User: The target is a GFA family protein from Mesorhizobium.

Target sequence: MAHDPIDTLGKATRHNMLVKAECSCGNVRYCRSADLMMVYGGGADPLKLKFDCSRCKPQITITLLEVHPEHLPKRLMIHKPMKIDGKIHWTTERFRG

Starting binder: QLPIEINKDIVIYSALMMIKGNKIIIMLNYFDKKTKEYRVRTYTIIGKSKLEAYREGARFFERLGYTENARILRDLIAELQ

Structure prediction before any mutation:
Amino acid sequence: MAHDPIDTLGKATRHNMLVKAECSCGNVRYCRSADLMMVYGGGADPLKLKFDCSRCKPQITITLLEVHPEHLPKRLMIHKPMKIDGKIHWTTERFRG
Amino acid sequence: QLPIEINKDIVIYSALMMIKGNKIIIMLNYFDKKTKEYRVRTYTIIGKSKLEAYREGARFFERLGYTENARILRDLIAELQ
């Protein structure tokens, strides 16, 4: 039984969690909760985040994942945001732990 | 490349940047092994110009060992020149 649900990006960050966004079309993105806080703030509910998919607008499934190497893809790429003069740019990099 | 162990107690697992004009805000997300807590530290770079700020930022990430952010800043420097 869970006593303290992880319902904010701040809480997810304290547990070093990844946010997996899976589109019904099969596209999958992984983000660090800590990185998403820059975009959405630490009070935002990670399961209510809105991710755009140019191919599958309405059907995004969001899952919170703990970092367990045995349970993650061996070659995992994460998407990381950055802000440059108010614009959000997304880059990818290999997840290394 | 992240994560980066600075010393026996501190591991940085995320380093974000927000760039506005000649100002770069760097957020370091790290794990403190002594307290077993994930914490955030913010570092602000303010240059006399965009170029100076980007150069200082690139040096910061190079010293940290996070080459991806240093490369992004070096690319921005090239665009100014």

Advisor: All structures and binding outcomes here are computed predictions, with no experiments behind them.

User: What happens with leucine 2 to valine, tyrosine 13 to phenylalanine and lysine 20 to arginine in the binder?

Advisor: Predicted binding is weaker, so the starting design remains the current lead. Phe13, in the first strand, keeps tyrosine's packing and backbone hydrogen bond with target Arg32 and adds packing on Asn16. Positions 2 and 20 only graze the target before and after, so the contacts leave the decline unexplained.

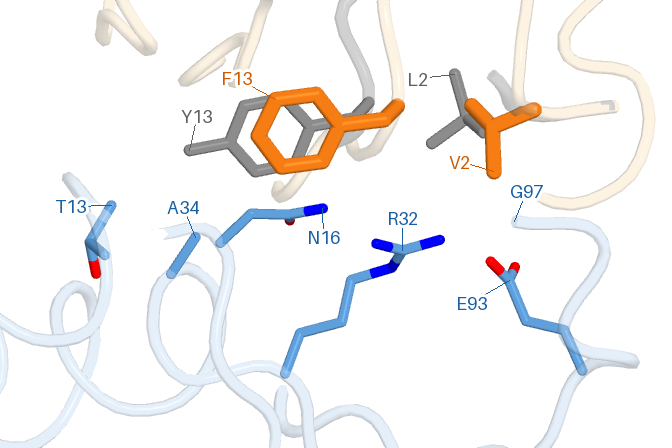
Tyrosine 13 to phenylalanine and leucine 2 to valine near target Asn16 and Arg32, with old side chains gray, new ones orange and target residues blue. In every panel, a dashed line is a polar contact in that particular model; only those that persist from model to model count as bonds in the text.

User: What about leucine 2 to isoleucine, serine 14 to glutamine and leucine 76 to methionine?

Advisor: This candidate falls far behind in the prediction, with no reliable placement on the target. Both leucines were peripheral, whereas Ser14 hydrogen-bonded to target Asp35. The longer glutamine may not fit there, though its effect is not isolated.

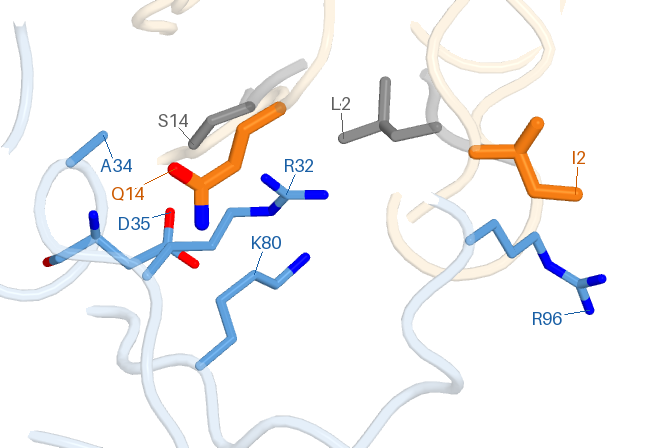
Serine 14 to glutamine and leucine 2 to isoleucine, overlaid on the earlier design's pose near target Arg32, Asp35 and Arg96.

User: And methionine 17 to tryptophan with isoleucine 72 to valine?

Advisor: Predicted binding is much weaker, and the binding arrangement is again uncertain. Met17 in the first strand and Ile72 in the second helix both rested against target Met82. A bulky ring beside a shortened neighbor could spoil that nonpolar fit.

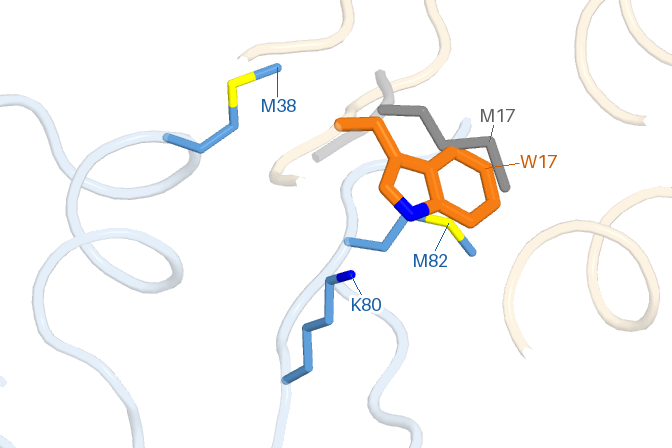
Methionine 17 to tryptophan, with target Met38, Lys80 and Met82.

User: How does tyrosine 13 to lysine with leucine 16 to phenylalanine fare?

Advisor: It comes out far ahead in the prediction and becomes the current lead. Leu16 lay against target Asp35, Met38 and Lys80, while Phe16 reaches Met38, Val39, Pro81, Met82 and Lys83, a greasier patch that plausibly suits an aromatic ring. Lys13 keeps the backbone bond to target Arg32, packs on Gly97 and hydrogen-bonds to its backbone.

Either mutation could drive the gain, which comes even though binder Pro3 leaves target Arg96 and binder Tyr66 loses its hydrogen bonds to target Lys80 and Glu93.

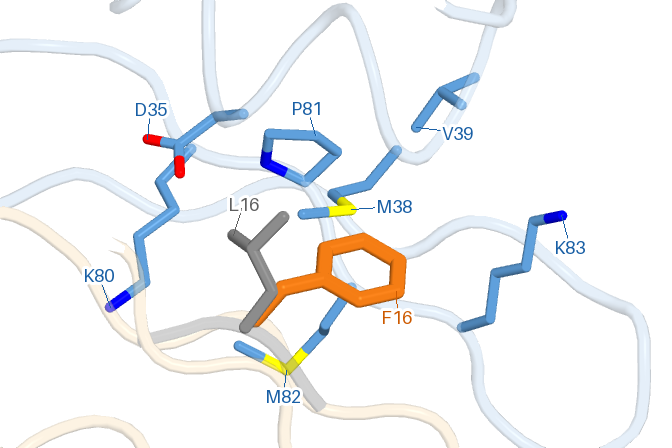
Leucine 16 to phenylalanine among target Met38, Val39, Pro81, Met82 and Lys83.

User: What do isoleucine 4 to phenylalanine, alanine 15 to glycine and glutamate 68 to histidine do?

Advisor: They give stronger predicted binding, and all three carry forward into the current lead. Glu68, in the second helix, only brushed the target, but His68 hydrogen-bonds to target Thr91 and packs on Glu93. Removing a negative charge near that glutamate may help, although the credit cannot be separated. Gly15 preserves the backbone bond to target Lys80, and position 4 still has no lasting contact.

Elsewhere, binder Tyr66 regains its bond to target Glu93, binder Met27 meets target Ala34, and binder Val40 shifts from target Met38 to Met37. Binder Tyr38 and Asn69 lose hydrogen bonds.

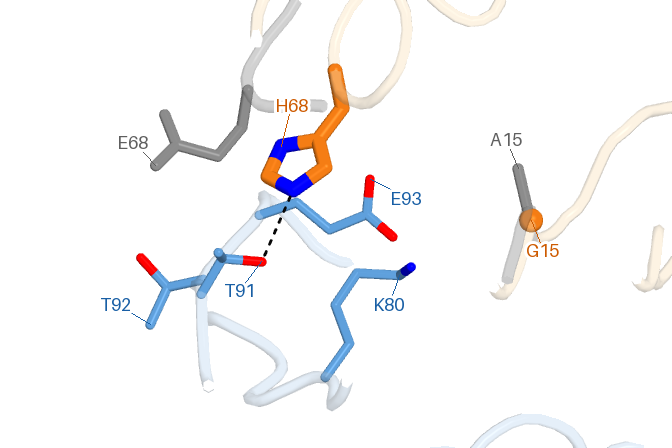
Glutamate 68 to histidine and alanine 15 to glycine, with target Lys80, Thr91 and Glu93.

User: What about glutamine 1 to asparagine, lysine 20 to glutamate and isoleucine 72 to valine?

Advisor: The prediction puts this candidate behind the current lead. Position 1 stays free, and position 20 still skims target Asp85. Val72 retains packing on target Met82, perhaps less snugly with one carbon fewer, but the contacts show no clear cause.

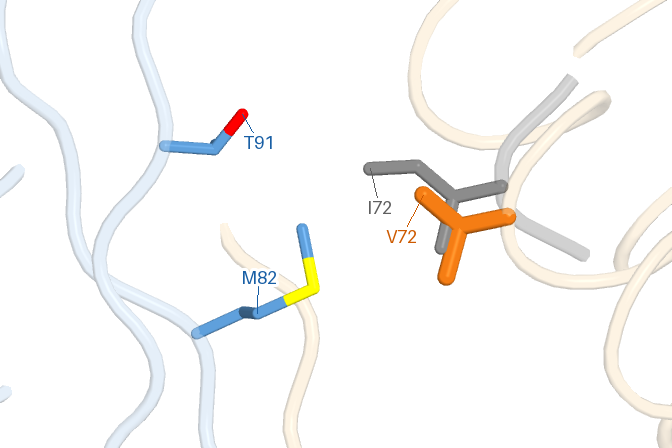
Isoleucine 72 to valine beside target Met82 and Thr91.

User: And isoleucine 19 to valine, glutamate 37 to tyrosine and tyrosine 38 to serine?

Advisor: Predicted binding weakens sharply. Val19 keeps the backbone bonds to target Lys83 and Asp85 and the packing on Ile84. In the third strand, Ser38 trades tyrosine's packing on target Arg14 and Asn16 for bonds to the backbone of Thr13 and Arg14, while Tyr37 newly leans on Arg14 and His15. Binder Lys13 also loses its bond to target Arg32. The new contacts may be poor substitutes for the original ring's packing.

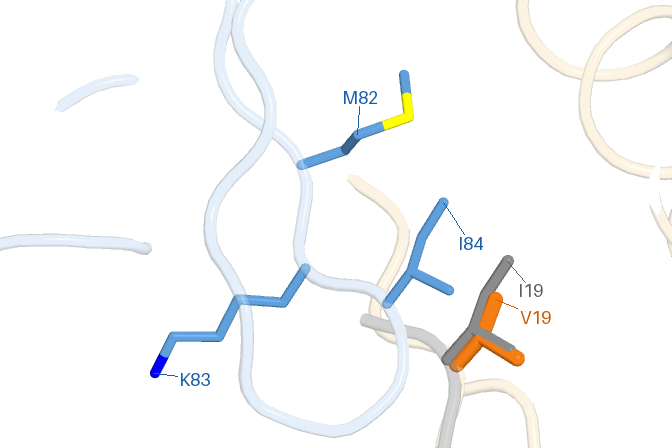
Isoleucine 19 to valine, with target Met82, Lys83 and Ile84.

User: How about lysine 13 to tryptophan with methionine 17 to leucine?

Advisor: The pair lands far behind in the prediction. Trp13 packs on target Asn16 and Gly97 and keeps the Arg32 backbone bond, but lacks lysine's hydrogen bond to Gly97. Leu17 preserves methionine's contacts with target Met82 and Lys83. The missing bond or leucine's branched shape could be responsible.

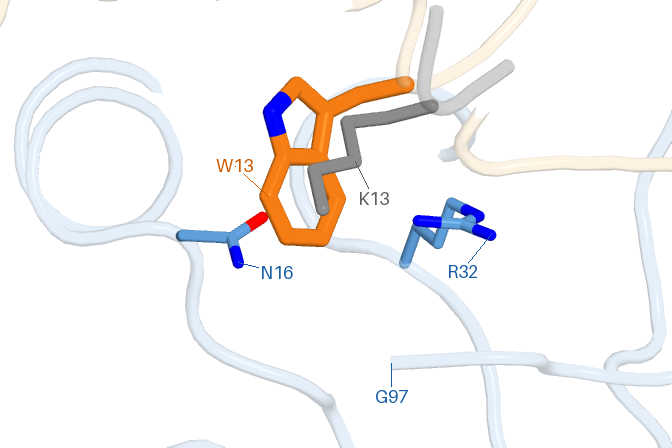
Lysine 13 to tryptophan near target Asn16, Arg32 and Gly97.

User: What comes of lysine 20 to glutamate, valine 40 to isoleucine and isoleucine 45 to valine?

Advisor: Predicted binding is about the same, so the current lead stays. Ile40, in the third strand, adds target Met38 to valine's contact with Met37, while binder Met27 loses target Ala34, possibly an even trade. Glu20 remains marginal, and position 45 has no regular target partner.

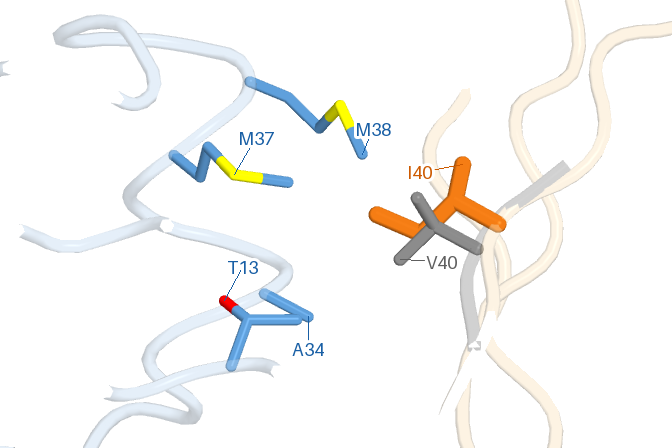
Valine 40 to isoleucine beside target Met37 and Met38.

User: And lysine 20 to glutamate and valine 40 to isoleucine, now with lysine 36 to glycine?

Advisor: This candidate is roughly level in the prediction. Ile40 again spans both target methionines, and position 36 stays off the interface. Charge reversal at position 20 appears tolerated, which makes it a less likely cause of the earlier decline alongside Asn1 and Val72.

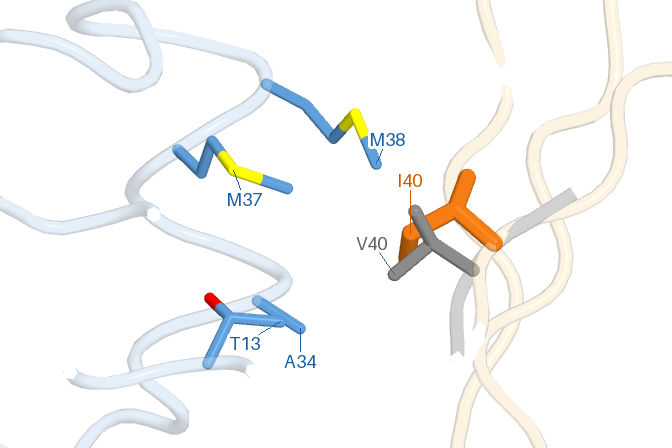
Valine 40 to isoleucine, with target Ala34, Met37 and Met38.

User: What about lysine 13 to alanine, isoleucine 19 to leucine and tyrosine 38 to threonine?

Advisor: Predicted binding is far weaker. Ala13 keeps the backbone bond to target Arg32 but no longer reaches Gly97. Thr38 bonds to the backbone of target Thr13 and gives up packing on Arg14 and Asn16. Leu19 keeps isoleucine's contacts and adds target Met82, so the two shortened side chains are the likelier causes.

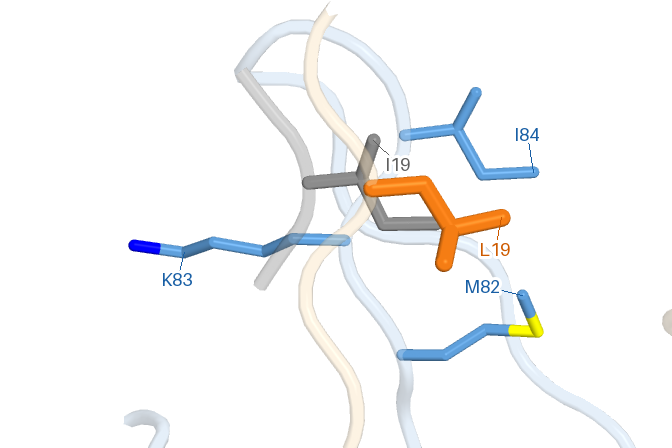
Isoleucine 19 to leucine against target Met82, Lys83 and Ile84.

User: How do lysine 13 to arginine, serine 14 to alanine and isoleucine 19 to alanine compare?

Advisor: They trail far behind in the prediction. Arg13 still bonds to target Gly97, but loses the backbone bond to Arg32 and brings its positive charge near that arginine. Ala14 has no hydroxyl for target Asp35. Ala19 keeps its backbone bonds but offers target Ile84 less surface. Each could contribute, and a new salt bridge from binder Lys50 to target Asp85 does not compensate.

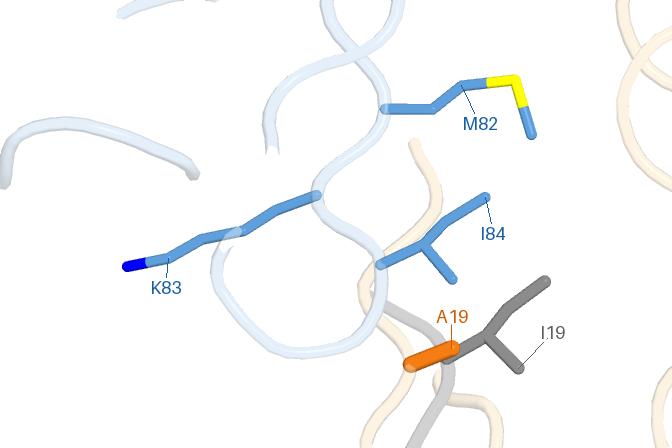
Isoleucine 19 to alanine near target Lys83 and Ile84.

User: And phenylalanine 16 to isoleucine, glutamate 37 to arginine and histidine 68 to phenylalanine?

Advisor: The result is weaker predicted binding. Ile16 keeps target Met38 and Pro81 but exchanges Met82 for Asp35 and Lys80, much like the original leucine. Phe68 packs on target Thr91 but cannot hydrogen-bond to it, and loses Glu93. Arg37 makes no lasting contact, which points toward positions 16 and 68.

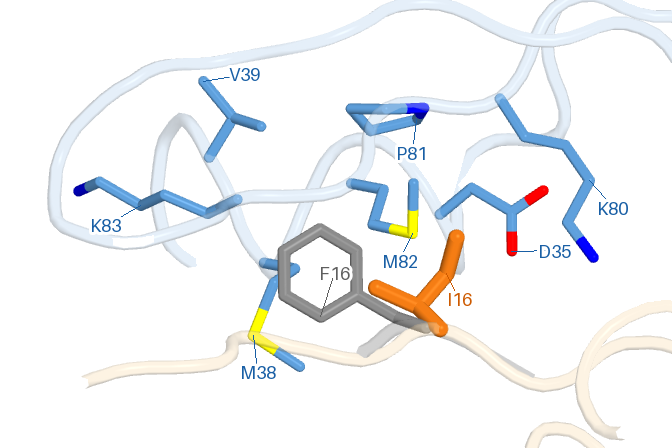
Phenylalanine 16 to isoleucine among target Asp35, Met38, Lys80, Pro81 and Met82.

User: What happens with serine 14 to glutamate, phenylalanine 16 to valine and histidine 68 to arginine?

Advisor: Predicted binding drops steeply despite new salt bridges, from Glu14 to target Lys80 and from Arg68 to target Glu93. Glu14 replaces serine's hydrogen bond with a negative charge near target Asp35 and Glu93. Val16 loses target Pro81 and Met82, and Arg68 lacks the bond to target Thr91. Repulsion and poorer packing probably outweigh the new charge pairs.

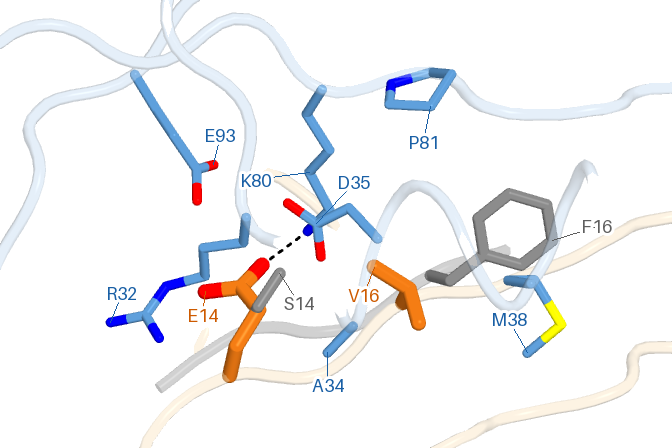
Phenylalanine 16 to valine and serine 14 to glutamate, with target Asp35, Met38, Lys80 and Glu93.

User: What about asparagine 7 to aspartate with valine 40 to isoleucine?

Advisor: The prediction is essentially unchanged. Loop position 7 has no settled target contact either way. Ile40 adds target Met38 while binder Met27 again loses target Ala34.

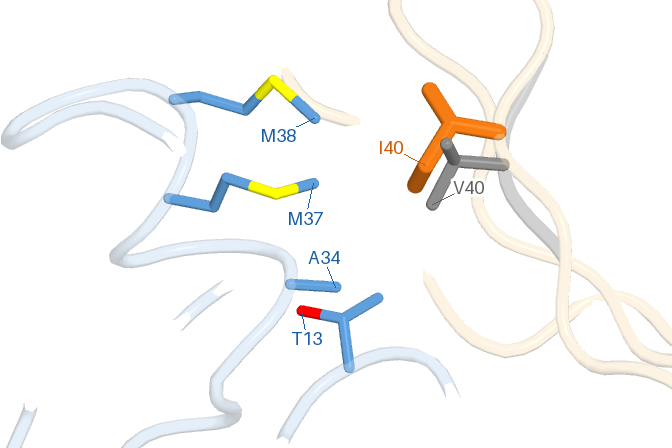
Valine 40 to isoleucine near target Ala34, Met37 and Met38.

User: And valine 40 to isoleucine with glycine 57 to alanine?

Advisor: Predicted binding holds about steady. Ile40 now packs on target Met38 in place of Met37, and position 57, in the first helix, stays off the interface. The extra carbon at position 40 seems to shuffle contacts without a net benefit.

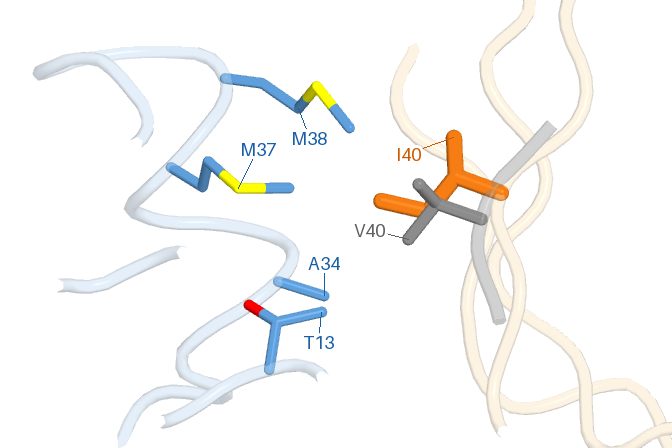
Valine 40 to isoleucine alongside target Met37 and Met38.

User: Which design is best overall, and what does this target want?

Advisor: The best is the current lead, carrying Phe4, Lys13, Gly15, Phe16 and His68. It has a confidently modelled interface and far stronger predicted binding than the start.

Final binder: QLPFEINKDIVIKSGFMMIKGNKIIIMLNYFDKKTKEYRVRTYTIIGKSKLEAYREGARFFERLGYTHNARILRDLIAELQ

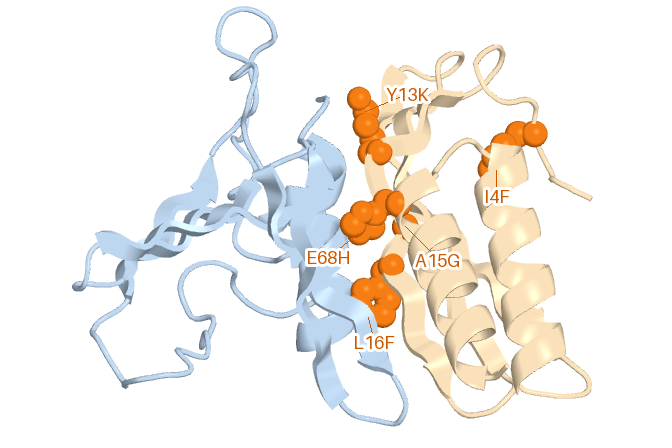
The final complex, with the target pale blue, the binder pale orange and side chains that differ from the start as orange spheres.

The predictions favor a binder strand spanning positions 13 to 19, with backbone bonds to target Arg32, Lys80, Lys83 and Asp85. Along it, they favor Lys13 reaching target Gly97, a small hydroxyl at 14 for Asp35, an aromatic ring at 16 against Met38, Pro81 and Met82, and nonpolar Met17 and Ile19 against Met82 and Ile84.

Around that strand, they favor Tyr38 on target Arg14 and Asn16, His68 bonding to Thr91, and Ile72 on Met82. Position 40 accepts valine or isoleucine, and position 20 appears to tolerate glutamate.

Because mutations come in groups, these preferences are inferences. The predictions argue against like charges near target Arg32 or Asp35, tryptophan at binder positions 13 or 17, and smaller side chains at 16, 19, 38 or 72.